# Swapping interface residues in a nanobody against a Legionellaceae isomerase

The target was 5-carboxymethyl-2-hydroxymuconate isomerase from Legionellaceae.

Target sequence: MPHLILECSQDIHAHIDFKALFRIFHELLAEQLPTQITNCKSRVIVFDQTYAGSQCASYTHLHLTIKIMPGRAAALKQTITQQILRLLDETIKKLAVKHATISVEMIDLADNYVKLNG

Starting nanobody (numbered sequentially, not by an antibody scheme): QVQLQESGGGLVQAGGSLRLSCAASGTISSYFLMGWYRQAPGKERELVAGIFSDGDTEYADSVKSRFTISRDNAKNTVYLQMNSLKPEDTAVYYCAAFSTGDDPRFYWGQGTQVTVSS

Backbone model:
């Protein structure tokens, strides 16, 4: 049941084809976890209020949280997050943004995770 | 339609070396990731080594410093040099490629057997 939540700063969101990007991520996750591709759900959250470190400065940032069912090995999760980080980096490099930060994490869904089809 | 053909597997004594080759039919110069996975009997398939489109590489911890992945773009061929082989390296080795173009997907070879005798 992978949930993908991509937090994206406002300055770049209009320049990214998120549906194309999520299609790539879903194919990668379906093969590598593995899982059925129909289990993958993705969404973008765009933000415009930022503060970094000790400076009040706007930063270009992407953070992807991937939530999966428990039970996968830590090494597998590390491999997948590194591959996804590279895909995001390639996307940002095409935008000619000088100082973007990118982070990816994969975390297990809680034991009480439930869903209703629909 | 891309086909991947592995070669170079076989029987080798522990401490020995083998070089696997993966020749592709069709245009593979833009693949995001090409690499090698292996599967031992009764175990799940695992990543061994990958090479990204920019030439950067990744390795499973169990094969670091012993295995080297490389790519010849002119020949559409990926290589895995396996040194200091151990009995636990015994598996079927599969070549894989991940396309991120208009139709993102994995392509798989049929596998080549590597057997390391003690």
């Amino acid at each position: 049941m992978p949930h993908l939540i991509l937090e994206c700063s406002q300055d770049i969101h209009a320049h990214i084809d998120f549906k194309a990007l999520f299609r790539i991520f879903h194919e990668l996750l379906a093969e590598q976890l593995p899982t059925q591709i129909t289990n993958c759900k993705s969404r973008v959250i765009v933000f415009d209020q930022t503060y970094a470190g000790s400076q009040c400065a706007s930063y270009t940032h992407l953070h992807l949280t991937i939530k999966i069912m428990p039970g996968r090995a830590a090494a597998l999760k590390q491999t997948i997050t590194q591959q996804i980080l590279r895909l995001l980096d390639e996307t940002i490099k095409k935008l000619a943004v000088k100082h973007a930060t990118i982070s990816v994490e994969m975390i297990d869904l809680a034991d009480n995770y439930v869903k209703l089809n629909g | 339609q891309v086909q991947l053909q592995e070669s170079g597997g076989g029987l080798v004594q522990a401490g020995g070396s083998l070089r696997l080759s993966c020749a592709a039919s069709g245009t593979i110069s833009s693949y995001f990731l090409m690499g090698w996975y292996r599967q031992a009997p009764g175990k799940e398939r695992e990543l061994v080594a990958g090479i990204f489109s920019d030439g950067d590489t990744e390795y499973a911890d169990s094969v670091k410093s012993r295995f080297t992945i490389s790519r010849d773009n002119a020949k559409n061929t990926v290589y895995l040099q396996m040194n200091s082989l151990k009995p636990e390296d015994t598996a079927v080795y599969y070549c894989a490629a991940f396309s991120t173009g208009d139709d993102p997907r994995f392509y798989w070879g049929q596998g080549t057997q590597v057997t390391v005798s003690s």

Every verdict on binding below came from evaluating the interface of a predicted structure, so structures and outcomes alike were computed rather than measured.

## 1. F to L at position 106

The first step swapped F to L at position 106, in CDR3, and computed binding went down sharply. The ring had rested against target L28, E31 and Q32. The variant could not be placed reliably, so its contacts were unknown, but leucine probably covered too little of that helical surface. The starting design remained the incumbent.

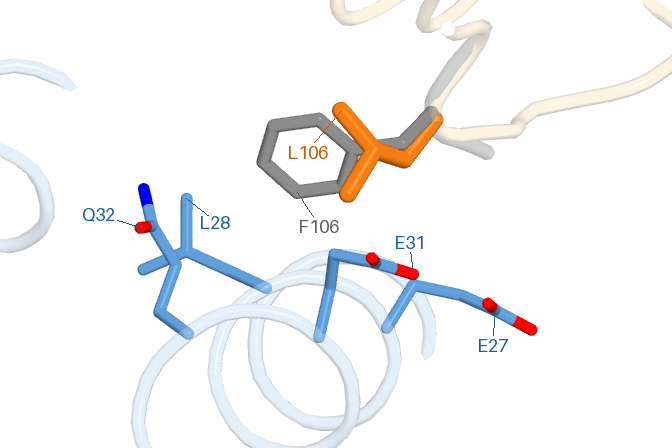
F to L at position 106, overlaid on the earlier pose, with the old side chain gray, the new one orange and target E27, L28, E31 and Q32 blue. Only one of the repeated predictions is pictured each time, with dashes for its possible hydrogen bonds; the text follows the consensus of the predictions, so the two can differ.

## 2. F to G at position 32, L to Q at position 33

Two CDR1 swaps, F to G at position 32 and L to Q at position 33, gave a far poorer predicted binder. Binder F32 had lain across target Q83, R86, L87 and E90, while binder L33 only grazed Q83. No dependable pose emerged. Removing a whole aromatic side chain seemed the likelier cause, though the pairing left that open.

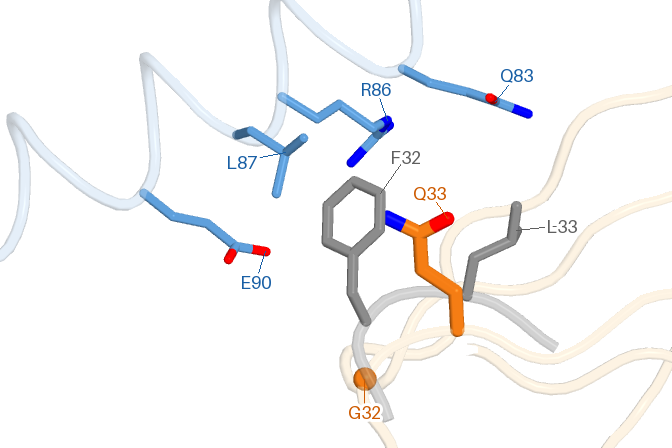
The swaps at positions 32 and 33, overlaid on the earlier pose beside target Q83, R86, L87 and E90.

## 3. F to Y at position 32, F to I at position 98

The calculation strongly disfavored F to Y at position 32 combined with F to I at position 98, in CDR3. Binder F98 had contacted target I24, E27 and L28, so this step disturbed both helical stretches of the site. With no trustworthy model of the complex, the added hydroxyl and the missing ring were both plausible culprits.

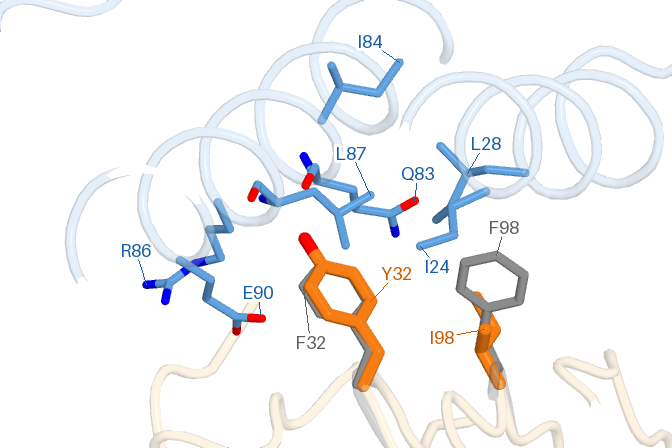
The swaps at positions 32 and 98, overlaid on the earlier pose near target I24, L28, R86 and L87.

## 4. F to L at position 32, F to Y at position 106

Pairing F to L at position 32 with F to Y at position 106 was predicted to be highly deleterious. Binder L32 reached only L87 of the target patch its predecessor had covered. Binder Y106 hydrogen-bonded to target Q32 and still touched E31, but left L28. Elsewhere, binder L33 met target Q83, and binder D54 drew near the like-charged target E90. The new hydrogen bond apparently could not repay the lost nonpolar contact.

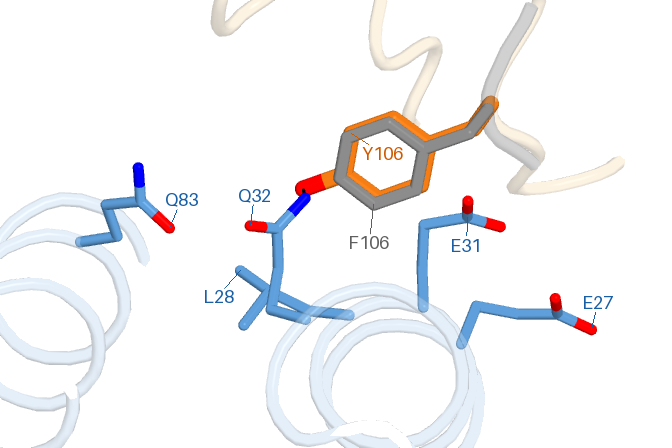
F to Y at position 106, with target L28, E31 and Q32.

## 5. F to S at position 32

On its own, F to S at position 32 sent computed binding far down. The variant had no well-defined placement on the target. Serine is small and polar, and presumably could not replace a ring that spanned target L87 and the neighboring side chains of Q83, R86 and E90.

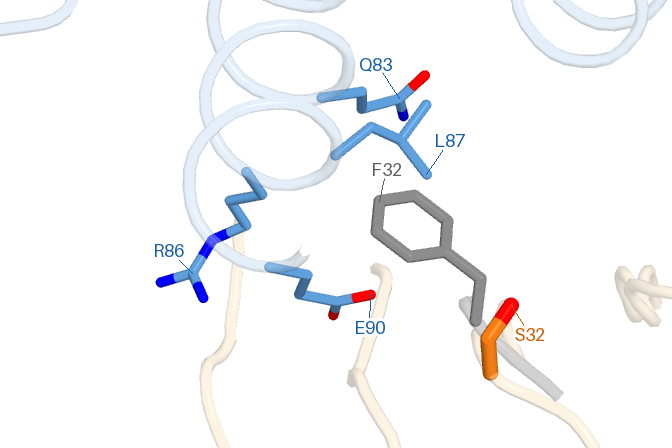
F to S at position 32, overlaid on the earlier pose beside target Q83, R86, L87 and E90.

## 6. F to P at position 32, P to R at position 104

A much poorer predicted binder came from F to P at position 32 with P to R at position 104. Binder P104, in CDR3, had nestled against target R23, I24 and E27, and the new arrangement was uncertain. Proline restricts the backbone, so besides removing the ring, these swaps may have reshaped both loops.

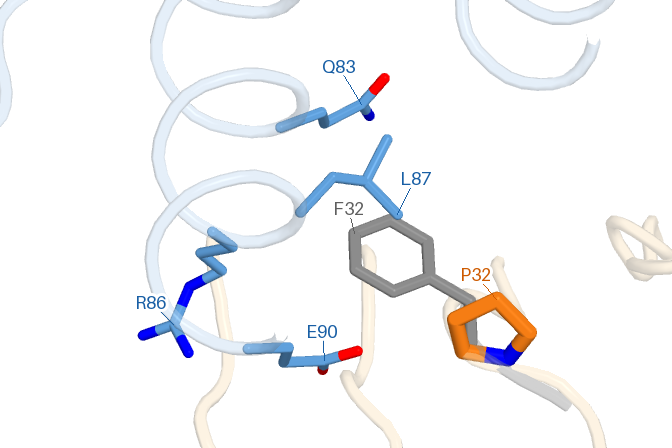
F to P at position 32, overlaid on the earlier pose beside target Q83, R86, L87 and E90.

## 7. F to Q at position 52, T to F at position 100

Together, F to Q at position 52 (CDR2) and T to F at position 100 (CDR3) were heavily disfavored by the calculation. Binder F52 had leaned on target Q83 and R86, and binder T100 on target I24. The prediction settled on no convincing pose. Lost packing at one position or crowding at the other could have been responsible.

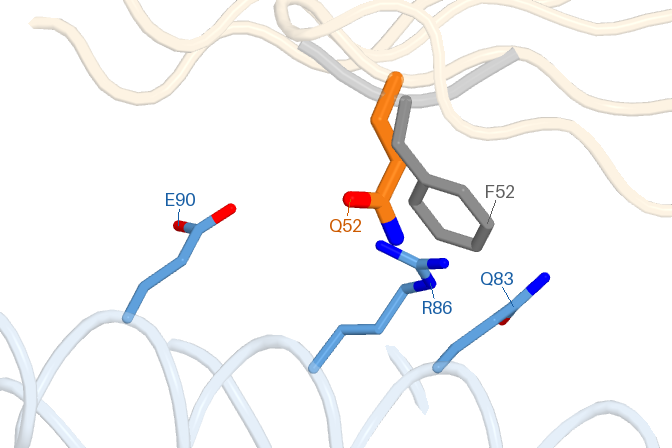
F to Q at position 52, overlaid on the earlier pose beside target Q83, R86 and E90.

## 8. F to L at position 98

Computed binding went down steeply with F to L at position 98. Leucine kept target I24 and L28 but no longer reached E27, and binder P104 lost that same residue. Target Q83 also passed from binder F32 to binder L33. This suggested that hydrophobicity alone was insufficient here, and that the ring's reach and flat shape mattered.

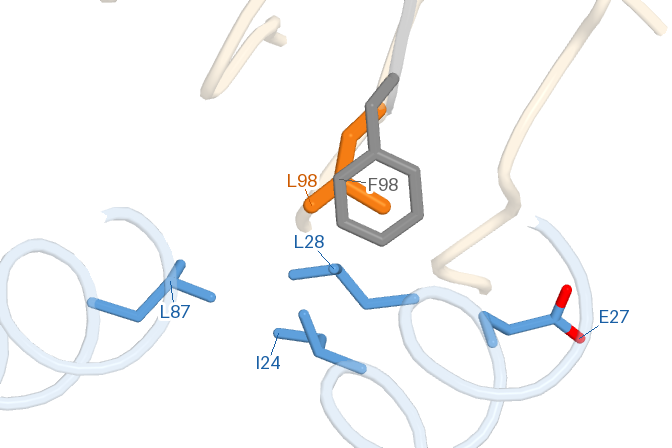
F to L at position 98, with target I24, E27, L28 and L87.

## 9. E to I at position 58, F to L at position 98

Combining E to I at position 58, in CDR2, with F to L at position 98 was predicted to be very deleterious. Binder I58 touched target Q82 but gave up glutamate's hydrogen bond to Q83, and binder L98 held only target L28. Among other shifts, binder S53 gained a hydrogen bond to target E90, while binder D54 lost its salt bridge to target R86. Since the leucine had been costly alone, little could be concluded about the isoleucine.

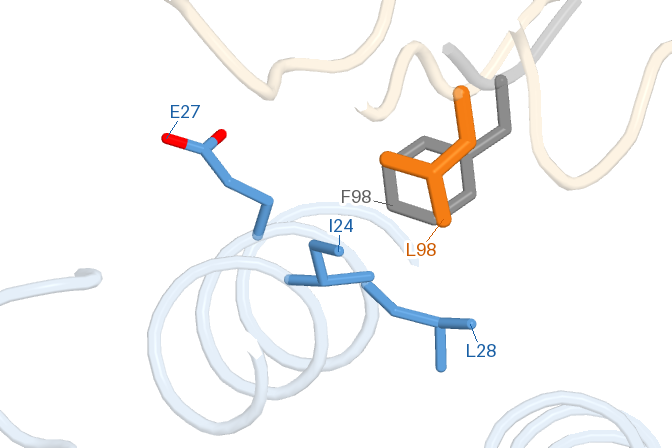
F to L at position 98, with target I24, E27 and L28.

## 10. S to R at position 53

Swapping S to R at position 53, in CDR2, produced a better predicted binder. Serine had scarcely reached target E90, whereas arginine lay against it and formed a salt bridge. A long, positive side chain seemed well matched to this acidic part of the helix. The variant became the incumbent.

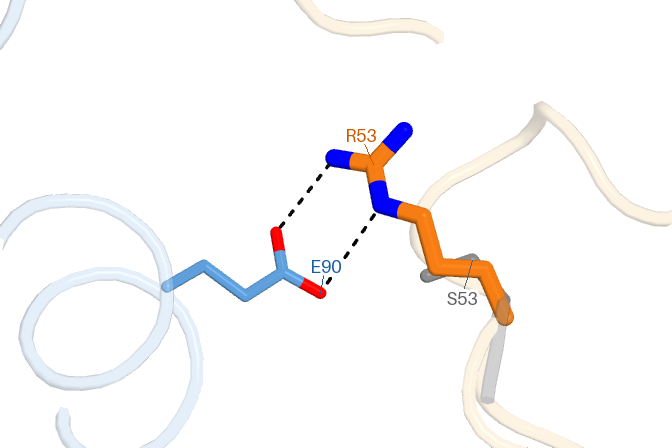
S to R at position 53, with target E90.

## 11. Y to I at position 31, E to Q at position 58

With Y to I at position 31 (CDR1) and E to Q at position 58, computed binding went up. Neither residue at binder position 31 made lasting contact with the target. Binder Q58 kept the hydrogen bond to target Q83 and added bonds to Q82 and the backbone of T79. Meanwhile, binder L33 replaced F32 against target Q83.

An amide can donate hydrogen bonds as well as accept them, which a carboxylate cannot. That made glutamine the likelier contributor, though it was not tested alone. Both swaps were carried forward.

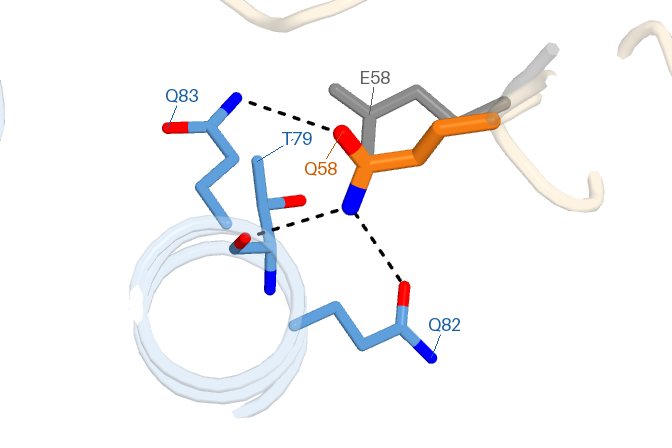
E to Q at position 58, with target T79, Q82 and Q83.

## 12. D to G at position 56, F to W at position 106

The pair D to G at position 56 (CDR2) and F to W at position 106 was favored by the calculation. Glycine gave up aspartate's packing and salt bridge with target R86, but binder D54 regained its own bridge to that arginine. Tryptophan covered target L28, E31 and Q32, as phenylalanine had. Its broader ring may have fitted more fully, or CDR2 may have benefited from having fewer acids close together. Both swaps joined the incumbent.

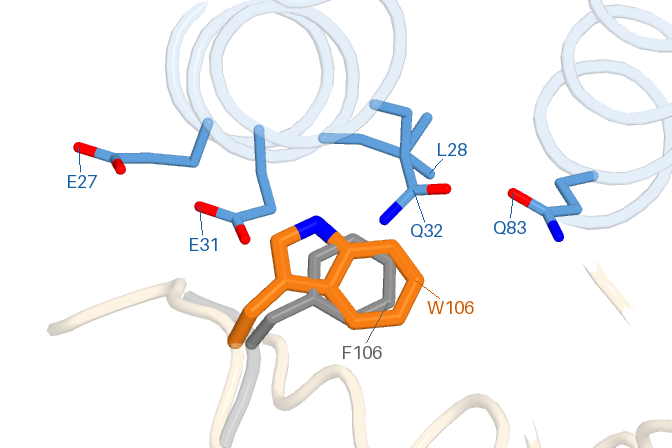
F to W at position 106, with target L28, E31 and Q32.

## 13. R to K at position 53, W to H at position 106

Changing R to K at position 53 and W to H at position 106 made a far poorer predicted binder. No reliable pose showed whether lysine preserved the salt bridge to target E90. Because lysine kept the charge, suspicion fell mainly on histidine, a smaller and more polar cover for target L28.

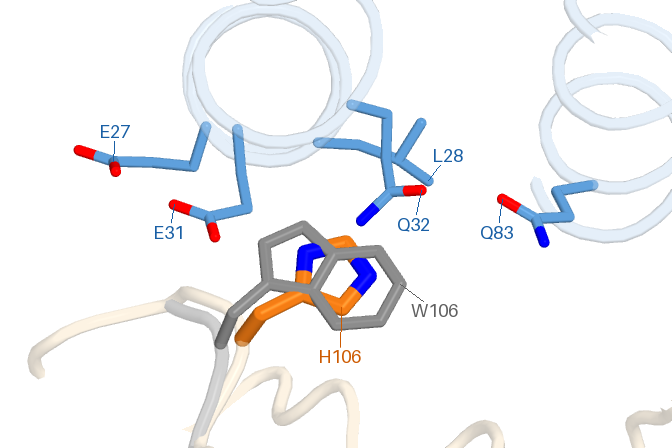
W to H at position 106, overlaid on the earlier pose beside target L28, E31 and Q32.

## 14. G to Q at position 56, W to L at position 106

After G to Q at position 56 and W to L at position 106, computed binding went down a long way. Binder Q56 gained packing against target R86, but binder L106 retained only target E31, losing L28 and Q32. The framework also let go: binder Y37 lost a hydrogen bond to target Q83, and binder L47 left target T79. The result echoed step 1, pointing toward the leucine.

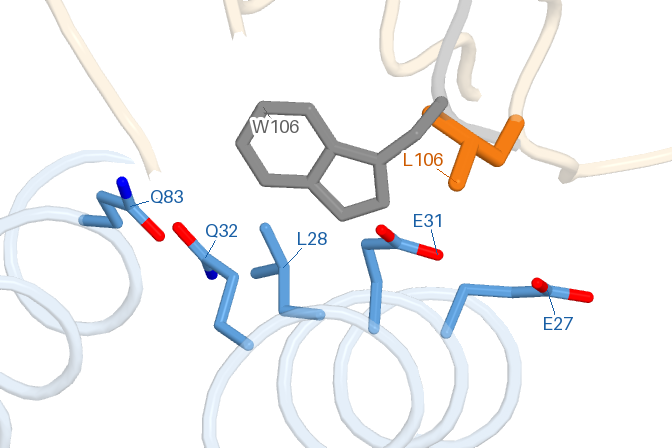
W to L at position 106, with target L28, E31, Q32 and Q83.

## 15. F to I at position 32

The single swap F to I at position 32 was predicted to be deleterious. Isoleucine stayed against target L87 and E90 but lost R86, and a new contact between binder F98 and target L87 did not make up the difference. A branched aliphatic group apparently supplied only part of the ring's coverage.

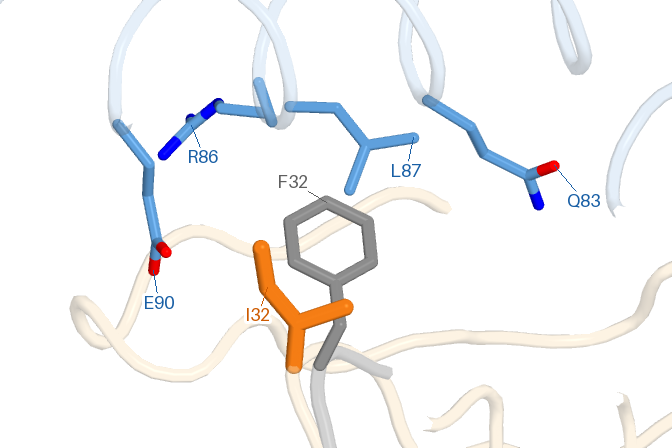
F to I at position 32, with target Q83, R86, L87 and E90.

## 16. F to L at position 32

The calculation disfavored F to L at position 32. Leucine touched only target L87, dropping R86 and E90, which again suggested a need for breadth. The penalty was milder than in step 4, hinting that binder Y106 had added to that loss, although the backgrounds differed.

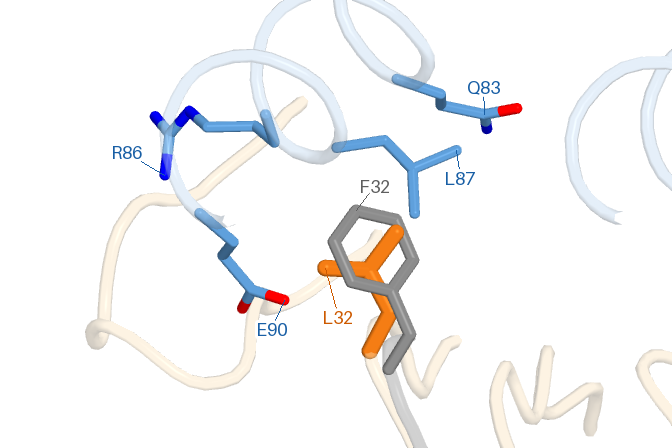
F to L at position 32, with target Q83, R86, L87 and E90.

## 17. W to N at position 106

Swapping W to N at position 106 left a much poorer predicted binder. The nanobody could no longer be positioned with any certainty. A short polar amide was probably a poor substitute for a large ring over target L28 and the methylene groups of E31 and Q32.

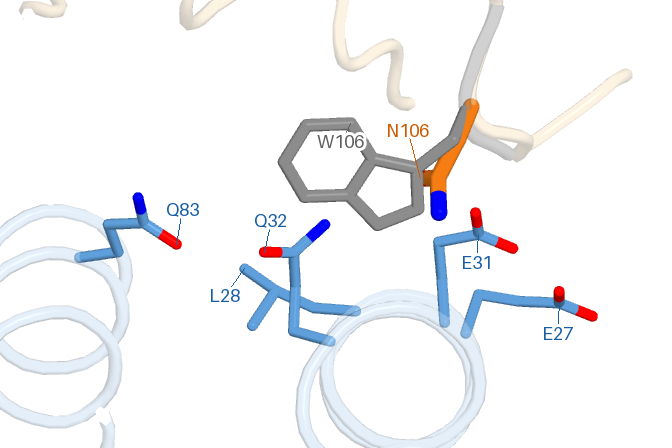
W to N at position 106, overlaid on the earlier pose beside target L28, E31 and Q32.

## 18. W to T at position 106

W to T at position 106 was predicted to be strongly deleterious. Threonine reached only target E31. Binder Y37 and W108 lost their hydrogen bonds to target Q83 and E31, respectively, and binder L47 came away from target T79. As in step 14, shrinking this side chain seemed to unseat the framework too.

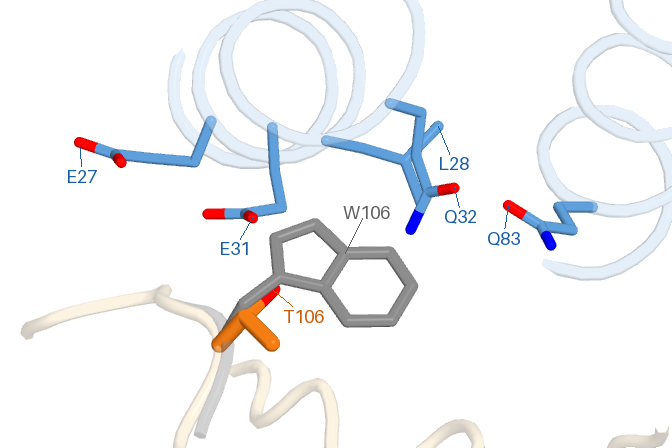
W to T at position 106, with target L28, E31, Q32 and Q83.

## 19. F to W at position 32

The swap F to W at position 32 was predicted to be roughly neutral. Tryptophan kept target R86, L87 and E90, reached Q83 and hydrogen-bonded to E90. However, binder Q58 lost its packing against target T79, and binder D54 traded one like-charged target neighbor, D89, for another, E90. The gains and losses may have cancelled, and the incumbent kept its phenylalanine.

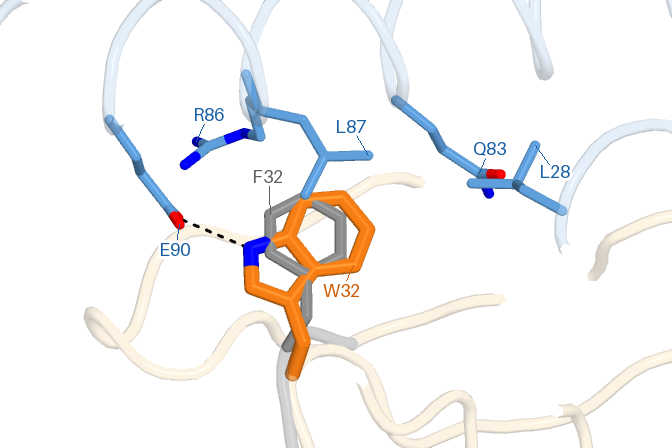
F to W at position 32, with target Q83, R86, L87 and E90.

## The overall best design

The incumbent from step 12 finished as the best design, a far better predicted binder than the start. It carried Y to I at position 31, S to R at position 53, D to G at position 56, E to Q at position 58 and F to W at position 106. Its interface was modelled with confidence and also included salt bridges from binder R45 to target E31 and from binder D103 to target R23.

Final sequence: QVQLQESGGGLVQAGGSLRLSCAASGTISSIFLMGWYRQAPGKERELVAGIFRDGGTQYADSVKSRFTISRDNAKNTVYLQMNSLKPEDTAVYYCAAFSTGDDPRWYWGQGTQVTVSS

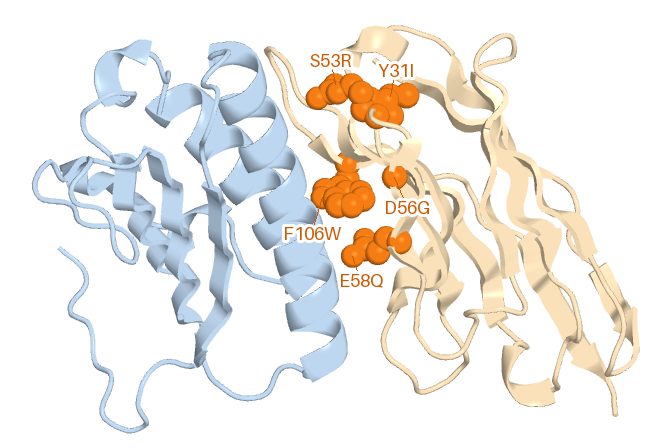
The whole final complex, with the target pale blue, the binder pale orange and the side chains that differ from the start as orange spheres.

## What this target wants from a binder

The predictions favored broad aromatic side chains lying across the target's helices. Binder position 32 did best with F or W over target R86, L87 and E90. Position 98 preferred F over target I24, E27 and L28, and position 106 suited F or W over target L28, E31 and Q32, with W in the best design.

Around that core, they favored polar partners: arginine at binder position 53 for target E90 and, less certainly, glutamine at position 58 for target T79, Q82 and Q83. Binder I31 and G56 arrived in pairs, so their own value stayed unknown. Binder F52, T100 and P104 looked worth keeping, though they too were changed only in pairs.

The main thing to avoid was replacing a core ring with a small, polar or aliphatic side chain. Even leucine lowered computed binding at positions 32, 98 and 106. Tyrosine at 32 or 106 and histidine at 106 appeared only in disfavored pairs, so aromatic character alone could not be assumed to suffice.